# Nanobody mutations against a helix-hairpin-helix protein

The target is a helix-hairpin-helix DNA-binding motif class 1 domain-containing protein from an Acidobacteriota bacterium.

Target sequence: MDNLSIARLFANIGDLLELKGENTFKIRAYRAAADIIGHASEPFAELNTEELLAIPGIGKAIAEKIREIAETGRLTFHQKLLGEFPTTILDLLHLQGVGPKTVALLYQGLGLGSIDELEIAATEGRLSSLPGLGPKKEQLILTAVARHRQGEGRPLRRTAT

Starting nanobody, numbered sequentially along the chain: QVQLQESGGGLVQAGGSLRLSCKASGITVSDALMTWYRQAPGKERELVALIFTFGFTDTVDSVKGRFTISRDNVQNTVYLEMNNLKPEDTAVYYCNAIVARRGGSYWGQGTQVTVSS

Structure prediction before any mutation:
């Protein structure tokens, strides 16, 4: 597994842990590791434990996970986290202005696990029925979907206003 | 049959504390978005606090630092711990559960909290 794939895997862990409301120090550790690995030129999968621990920002827990990925091609911790969510949940987390608490509200309150489902629900005005999610935030979510759709080449859904 | 039963309300002096309970049956509280709302006389029902299925919480600014939502998965119960109570906290407090697979929300009957000056 190359550095970019390992970095993406650790960034996904950080996002999923934040969605779960985990300790911020733990979340930052995974995000920092993703940044370090993603900008590195040496293949992290080829580094031994001692070499990994010598890198600033790479602690024992992260080094052990990098070794598991290098030895097995998979990470059990990541697979367990992904199993708690639909596979498209990370697409929602990548919407600009839509953070893990908002995604948790959308998923747990309306069962929305994809951008297509979110667009339909928001266009129908259903998001404002969720705790703490008013019409203003619903409109911000629609804007974020529109920006995402422009990056994909998809047309916007027509609004009722 | 989903049922939510609030308890723990009552009369308390300003600065006092209460702990509200919401016991659930017919659902598992760790599978639901659990929320406390309150409604003062003549006012709309308003959000107070919520706990997500994975355990993280959010509280509205007016009660932040004074109210804490939590749950006990063994007892299938959600709590609202209310400290430093003020007369403006006087309301009927409602427990709410949202389970996405069921397509709706469930409400308890409410418990009265009265804070005297």
């Amino acid at each position: 597994m190359d550095n970019l794939s390992i970095a993406r895997l650790f960034a996904n862990i950080g996002d999923l842990l934040e969605l779960k409301g985990e300790n911020t120090f733990k979340i930052r550790a995974y995000r920092a590791a993703a940044d370090i690995i993603g900008h590195a030129s040496e293949p992290f999968a080829e580094l031994n434990t001692e070499e990994l621990l010598a890198i600033p920002g790479i602690g024992k827990a992260i080094a052990e996970k990098i070794r598991e990925i290098a030895e097995t091609g998979r990470l059990t911790f990541h697979q367990k986290l992904l199993g708690e969510f639909p596979t498209t949940i990370l697409d929602l987390l990548h919407l600009q202005g839509v953070g893990p608490k908002t995604v948790a509200l959308l998923y747990q309150g309306l069962g929305l696990g994809s951008i297509d489902e979110l667009e339909i629900a928001a266009t129908e005005g259903r998001l404002s029925s969720l705790p703490g999610l008013g019409p203003k935030k619903e409109q911000l979510i629609l804007t974020a979907v529109a920006r995402h759709r422009q990056g994909e080449g998809r047309p916007l859904r027509r609004t009722a206003t | 049959q989903v049922q939510l039963q609030e308890s723990g309300g009552g009369l308390v002096q300003a600065g006092g504390s209460l702990r509200l309970s919401c016991k659930a049956s017919g659902i598992t509280v760790s599978d639901a978005l659990m929320t406390w709302y309150r409604q003062a006389p003549g006012k709309e029902r308003e959000l107070v606090a919520l706990i997500f299925t994975f355990g993280f919480t959010d509280t509205v600014d007016s009660v932040k630092g004074r109210f804490t939502i939590s749950r006990d998965n063994v007892q299938n119960t959600v709590y609202l711990e209310m400290n430093n109570l003020k007369p403006e906290d006087t309301a009927v407090y409602y427990c709410n559960a949202i389970v996405a697979r069921r397509g709706g929300s469930y409400w308890g009957q409410g418990t009265q909290v009265t804070v005297s000056s």

All structures and effects on binding described here are computed predictions, not laboratory measurements.

## T35→M/T53→Q/F56→Q/A100→L

The nanobody's T35 (CDR1) touches target P131, and its A100 (CDR3) touches L110. In CDR2, T53 hydrogen-bonds to target Q108, while F56 lies against L19, K20, G21, K101 and A104. Checked in silico, mutating all four looks like a major downgrade. The variant finds no reliable placement, and no single mutation can be blamed.

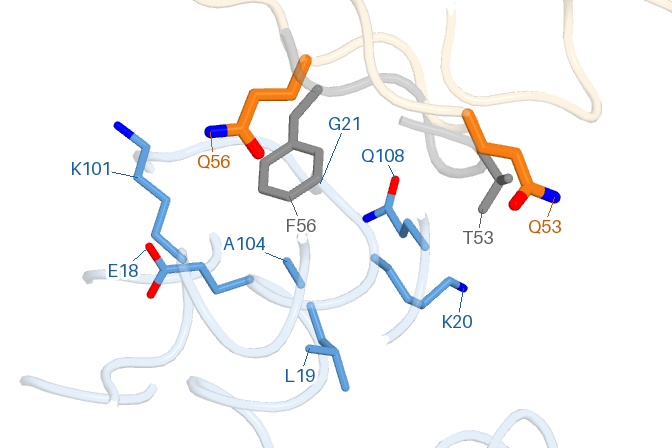
F56→Q and T53→Q near target K20, K101 and Q108, with old side chains gray, new ones orange and target residues blue. Here and below, any dashes link polar atoms that lie close in one sampled model; the text follows the consensus of the predictions, so the two can differ.

## I98→V

I98, in CDR3, rests on target G109. When valine is modeled there, the complex is strongly destabilized and has no dependable binding geometry. Valine is just one carbon shorter, so this position probably needs reach.

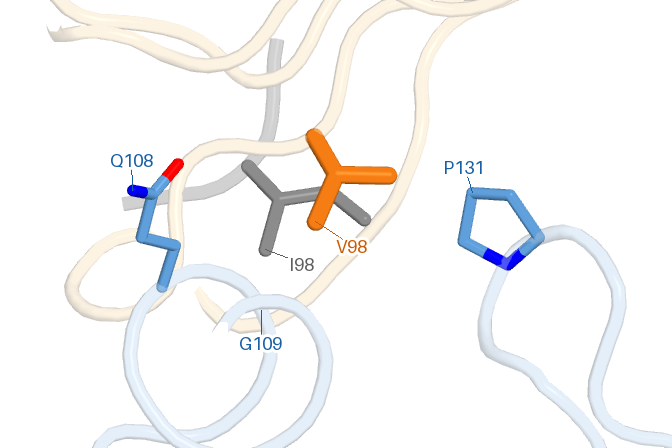
I98→V beside target Q108, G109 and P131.

## F56→N

The F56 ring spans target L19, K20, G21, K101 and A104. With asparagine instead, the nanobody is predicted to bind more tightly, making this the best design so far. N56 keeps only the K20 and G21 contacts. A small amide may suit this lysine-flanked patch better than a hydrophobic ring.

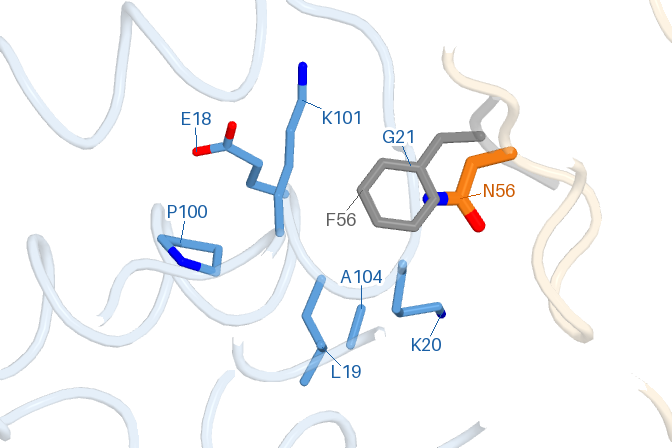
F56→N near target L19, K20, G21 and K101.

## L33→F

In the design now carrying N56, L33 of CDR1 contacts target L105 and P131. The predicted consequence of phenylalanine is much worse binding. The complex becomes uncertain, perhaps because the rigid ring does not fit the space that leucine fills.

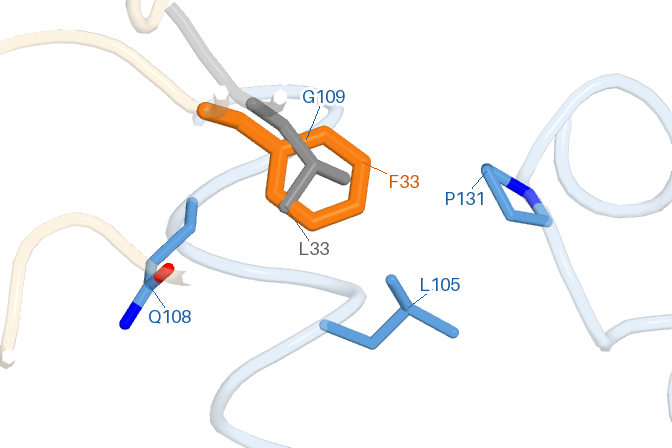
L33→F beside target L105 and P131.

## F52→L

F52, in CDR2, lies against A104, L105 and Q108 on a target helix. In silico, leucine looks like an upgrade, and it joins N56 in the best design so far.

L52 keeps the same partners, but its neighbors rearrange. The nanobody's L33 gains target G109, and its F54 gains packing and a backbone hydrogen bond with Q108. Meanwhile T53 loses its packing against Q108, and I98 leaves G109. The smaller side chain may let CDR2 settle more comfortably against the helix.

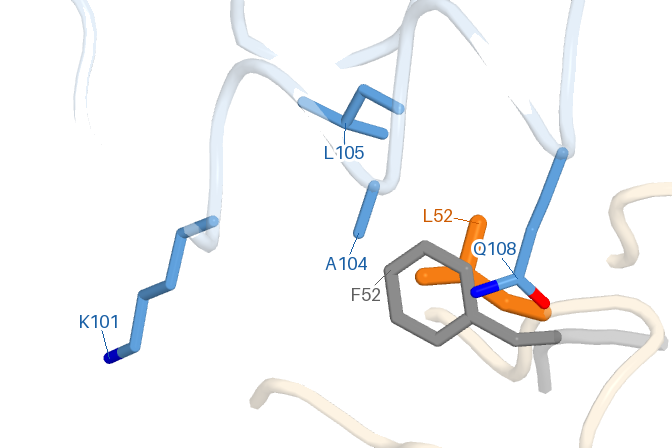
F52→L against target A104, L105 and Q108.

## L52→S

The new L52 covers target A104, L105 and Q108. Modeling serine in its place severely destabilizes the complex, leaving no trustworthy arrangement. Although leucine improves on phenylalanine, serine is probably too small and polar to cover this partly hydrophobic surface.

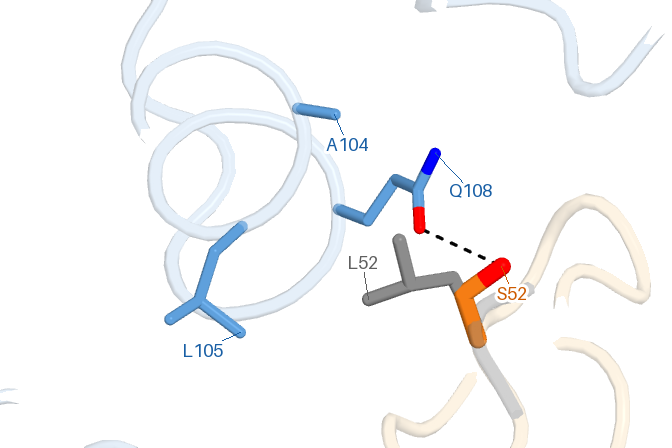
L52→S against target A104, L105 and Q108.

## A100→S

The methyl group of A100 touches target L110. With serine, the nanobody is expected to bind about as tightly as the best design so far, which keeps alanine. S100 only grazes G109 and L110, suggesting that the alanine contact contributes little.

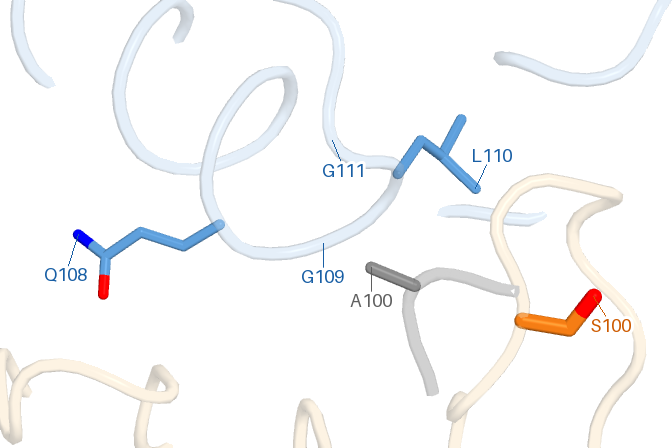
A100→S near target G109 and L110.

## T35→Y

The nanobody's T35 sits against the ring of target P131. Tyrosine makes predicted binding far worse, and the model cannot place the nanobody with any certainty. The likely cause is crowding by the large aromatic side chain.

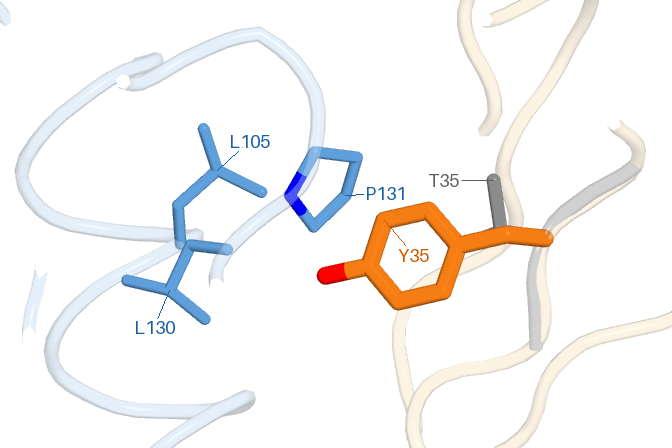
T35→Y near target L105, L130 and P131, with the variant laid onto the earlier design's pose.

## D58→G

D58, in CDR2, forms a salt bridge with target K101. Checked computationally, glycine looks like a downgrade. G58 makes no lasting contact with the target. Losing the charge pair is the simplest explanation, though glycine could also loosen the backbone.

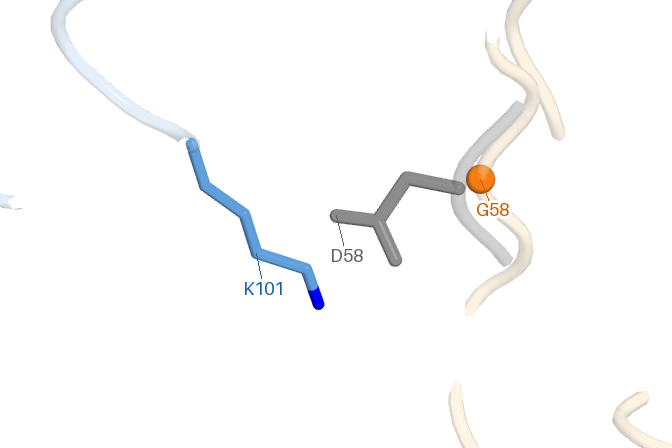
D58→G opposite target K101.

## F54→K

F54 nestles among target K20, F85, Y107 and Q108, and has a backbone hydrogen bond with Q108. When lysine is modeled there, the complex is destabilized. K54 retains both interactions with Q108 but loses the other partners. A charged tip probably suits the aromatic neighbors poorly, and it may repel K20.

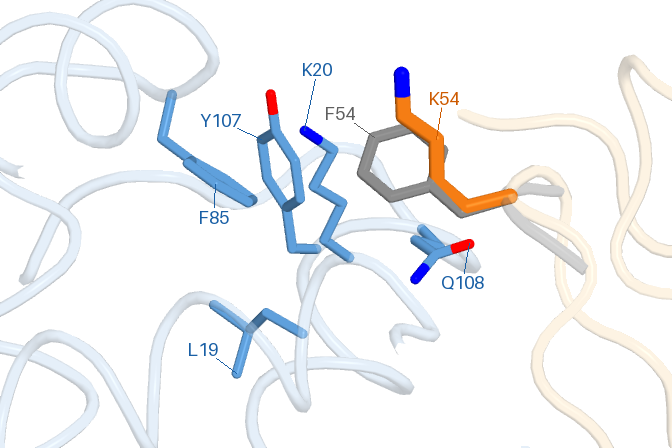
F54→K among target K20, F85, Y107 and Q108.

## F54→D

This variant gives the same position, beside target K20, F85, Y107 and Q108, a negative charge. The nanobody is predicted to bind far less tightly, with no convincing docked structure. Since both charges do worse, the site seems to favor nonpolar bulk, which short aspartate lacks even more than lysine.

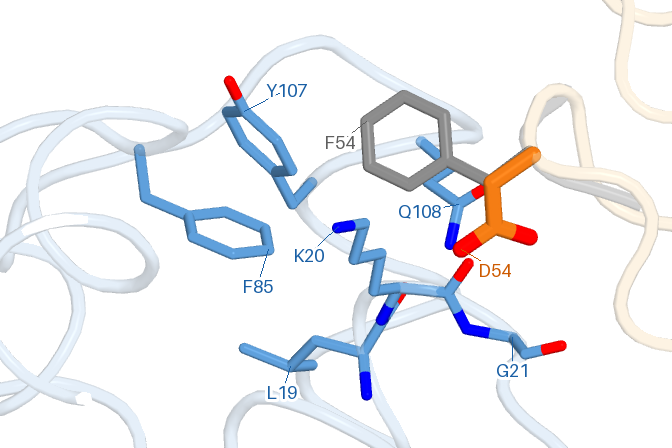
F54→D near target K20, F85, Y107 and Q108, with the variant superposed on the earlier design's pose.

## T53→N

T53 holds target Q108 through both a backbone and a side-chain hydrogen bond. With asparagine, computed binding worsens. N53 keeps the backbone bond and leans against Q108, but the side-chain bond disappears. Threonine's hydroxyl apparently has a geometry that the longer amide cannot reproduce.

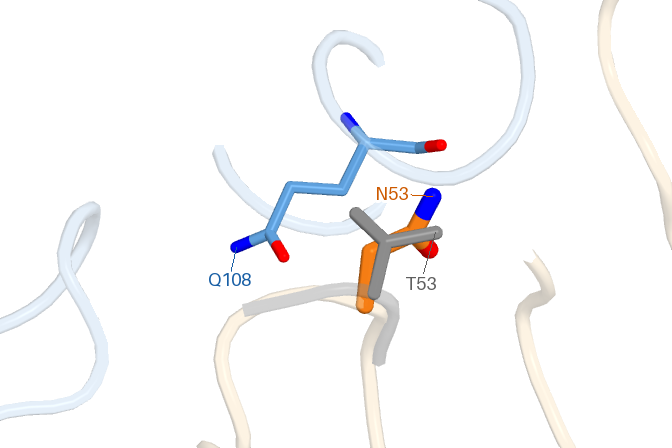
T53→N beside target Q108.

## L33→V/T35→L/F54→M/D58→E

In CDR1, L33 touches target G109 and P131, and T35 touches P131. In CDR2, F54 contacts K20, F85, Y107 and Q108, while D58 pairs with K101. In silico, the four mutations together look like a wash, and none is carried forward.

V33 merely brushes target L105, Q108 and G109, and L35 stays on P131. M54 keeps all its predecessor's partners except Y107, and E58 preserves the salt bridge while adding packing against K101. The nanobody's L50 loses P131. Largely conserved chemistry may explain the tolerance, although gains and losses could be canceling.

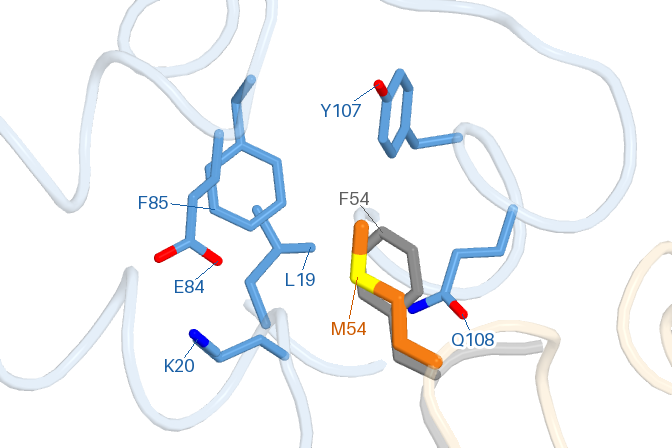
F54→M among target K20, F85, Y107 and Q108.

## A100→M

A100 offers only a methyl group to target L110. Modeled with methionine, the complex is less stable. M100 touches both L110 and G111, so the contacts do not explain the decline. Given that serine is tolerated, a small side chain may simply fit best.

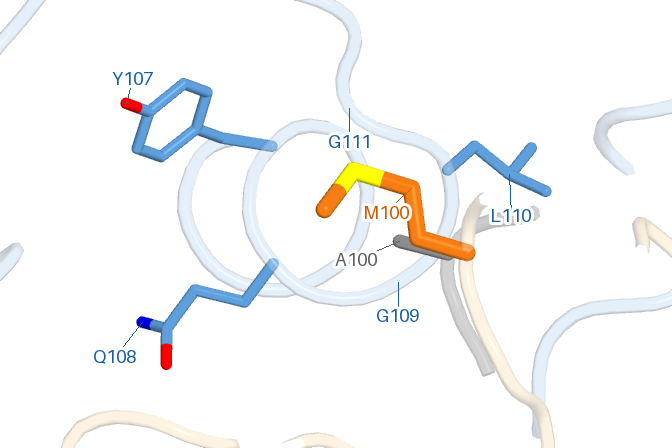
A100→M near target L110 and G111.

## L33→Q

L33 lies against target G109 and P131. After mutation to glutamine, predicted binding is much weaker and the nanobody's placement is unresolved. The amide probably lacks hydrogen-bond partners here. Together with the phenylalanine and valine variants, this points to a modest aliphatic side chain.

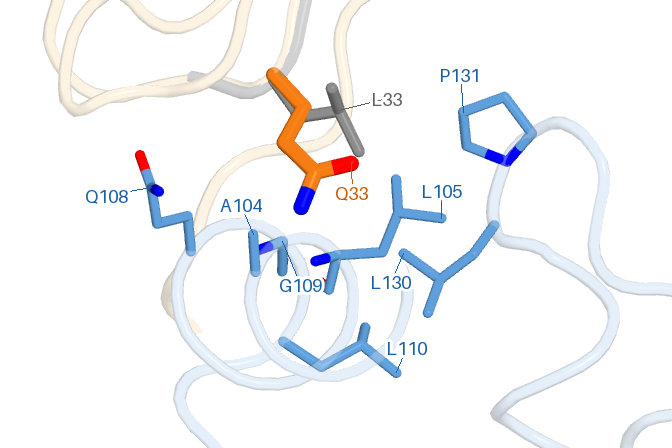
L33→Q near target G109 and P131, with the variant overlaid on the earlier design's pose.

## D31→N/L50→V/I98→F/S105→N

The nanobody's D31 (CDR1) and S105 (CDR3) have no persistent target contacts. Its L50 (CDR2) touches target P131, and its I98 now touches L130. With all four mutations, predicted binding improves, and all are kept.

N31 still makes no lasting contact, and V50 stays on P131. F98 spreads across target G109, L110, S129 and L130, while N105 hydrogen-bonds to the S129 backbone. Elsewhere, the nanobody's R101 gains a backbone-to-backbone hydrogen bond with G109, L33 gains Q108, and D58 adds packing against K101, though A100 loses L110. The broader reach of F98 fits the earlier setback with valine, but no mutation is isolated, so the credit belongs to the set.

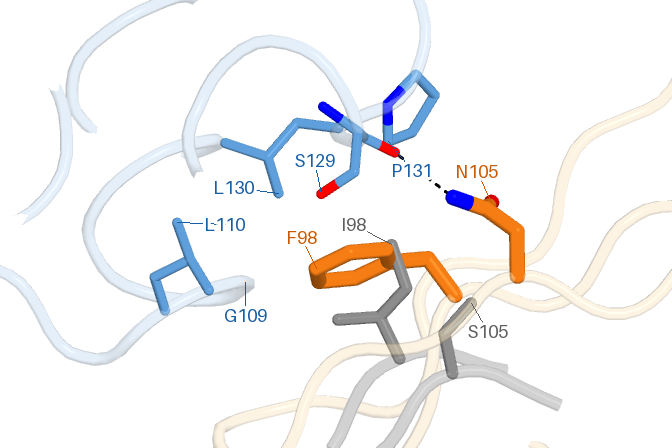
I98→F and S105→N near target G109, L110, S129 and L130.

## What this target wants from a binder

The best design overall carries D31→N/L50→V/F52→L/F56→N/I98→F/S105→N. It is predicted to bind far better than the starting nanobody, with a confidently modeled interface.

Final sequence: QVQLQESGGGLVQAGGSLRLSCKASGITVSNALMTWYRQAPGKERELVAVILTFGNTDTVDSVKGRFTISRDNVQNTVYLEMNNLKPEDTAVYYCNAFVARRGGNYWGQGTQVTVSS

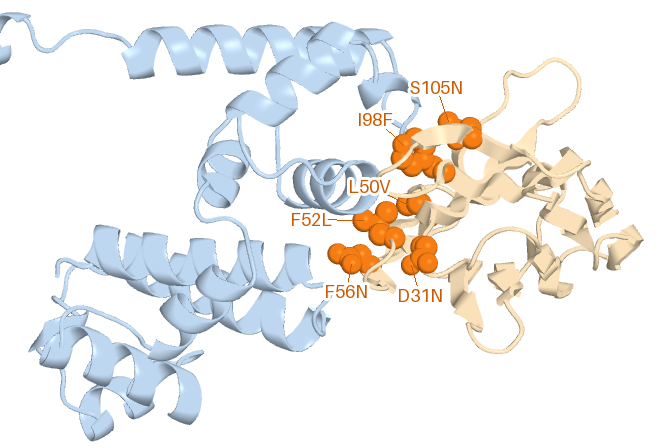
The final complex, with the target pale blue, the nanobody pale orange and side chains that differ from the start as orange spheres.

The predictions favor a CDR2 fitted closely around target Q108. That means leucine at nanobody position 52, threonine at 53 for its hydrogen bonds, and a large nonpolar residue at 54, either phenylalanine or possibly methionine. Asparagine is favored at 56, where it ends up hydrogen-bonding to target Q108 and the E18 backbone. An acidic residue at 58 pairs with target K101.

Around target P131, the models favor moderately sized, non-aromatic side chains, supplied by the nanobody's L33, T35, L47 and V50. In CDR3, they favor a large hydrophobic residue at 98, reaching target G109, L110, S129 and L130, and a small residue at 100. N105 and the R101 backbone add hydrogen bonds, though neither is tested alone.

The predictions argue against aromatic rings at 33 or 35, glutamine at 33, serine at 52, asparagine at 53, either charge at 54, loss of the acid at 58, a shorter side chain at 98 and a long one at 100.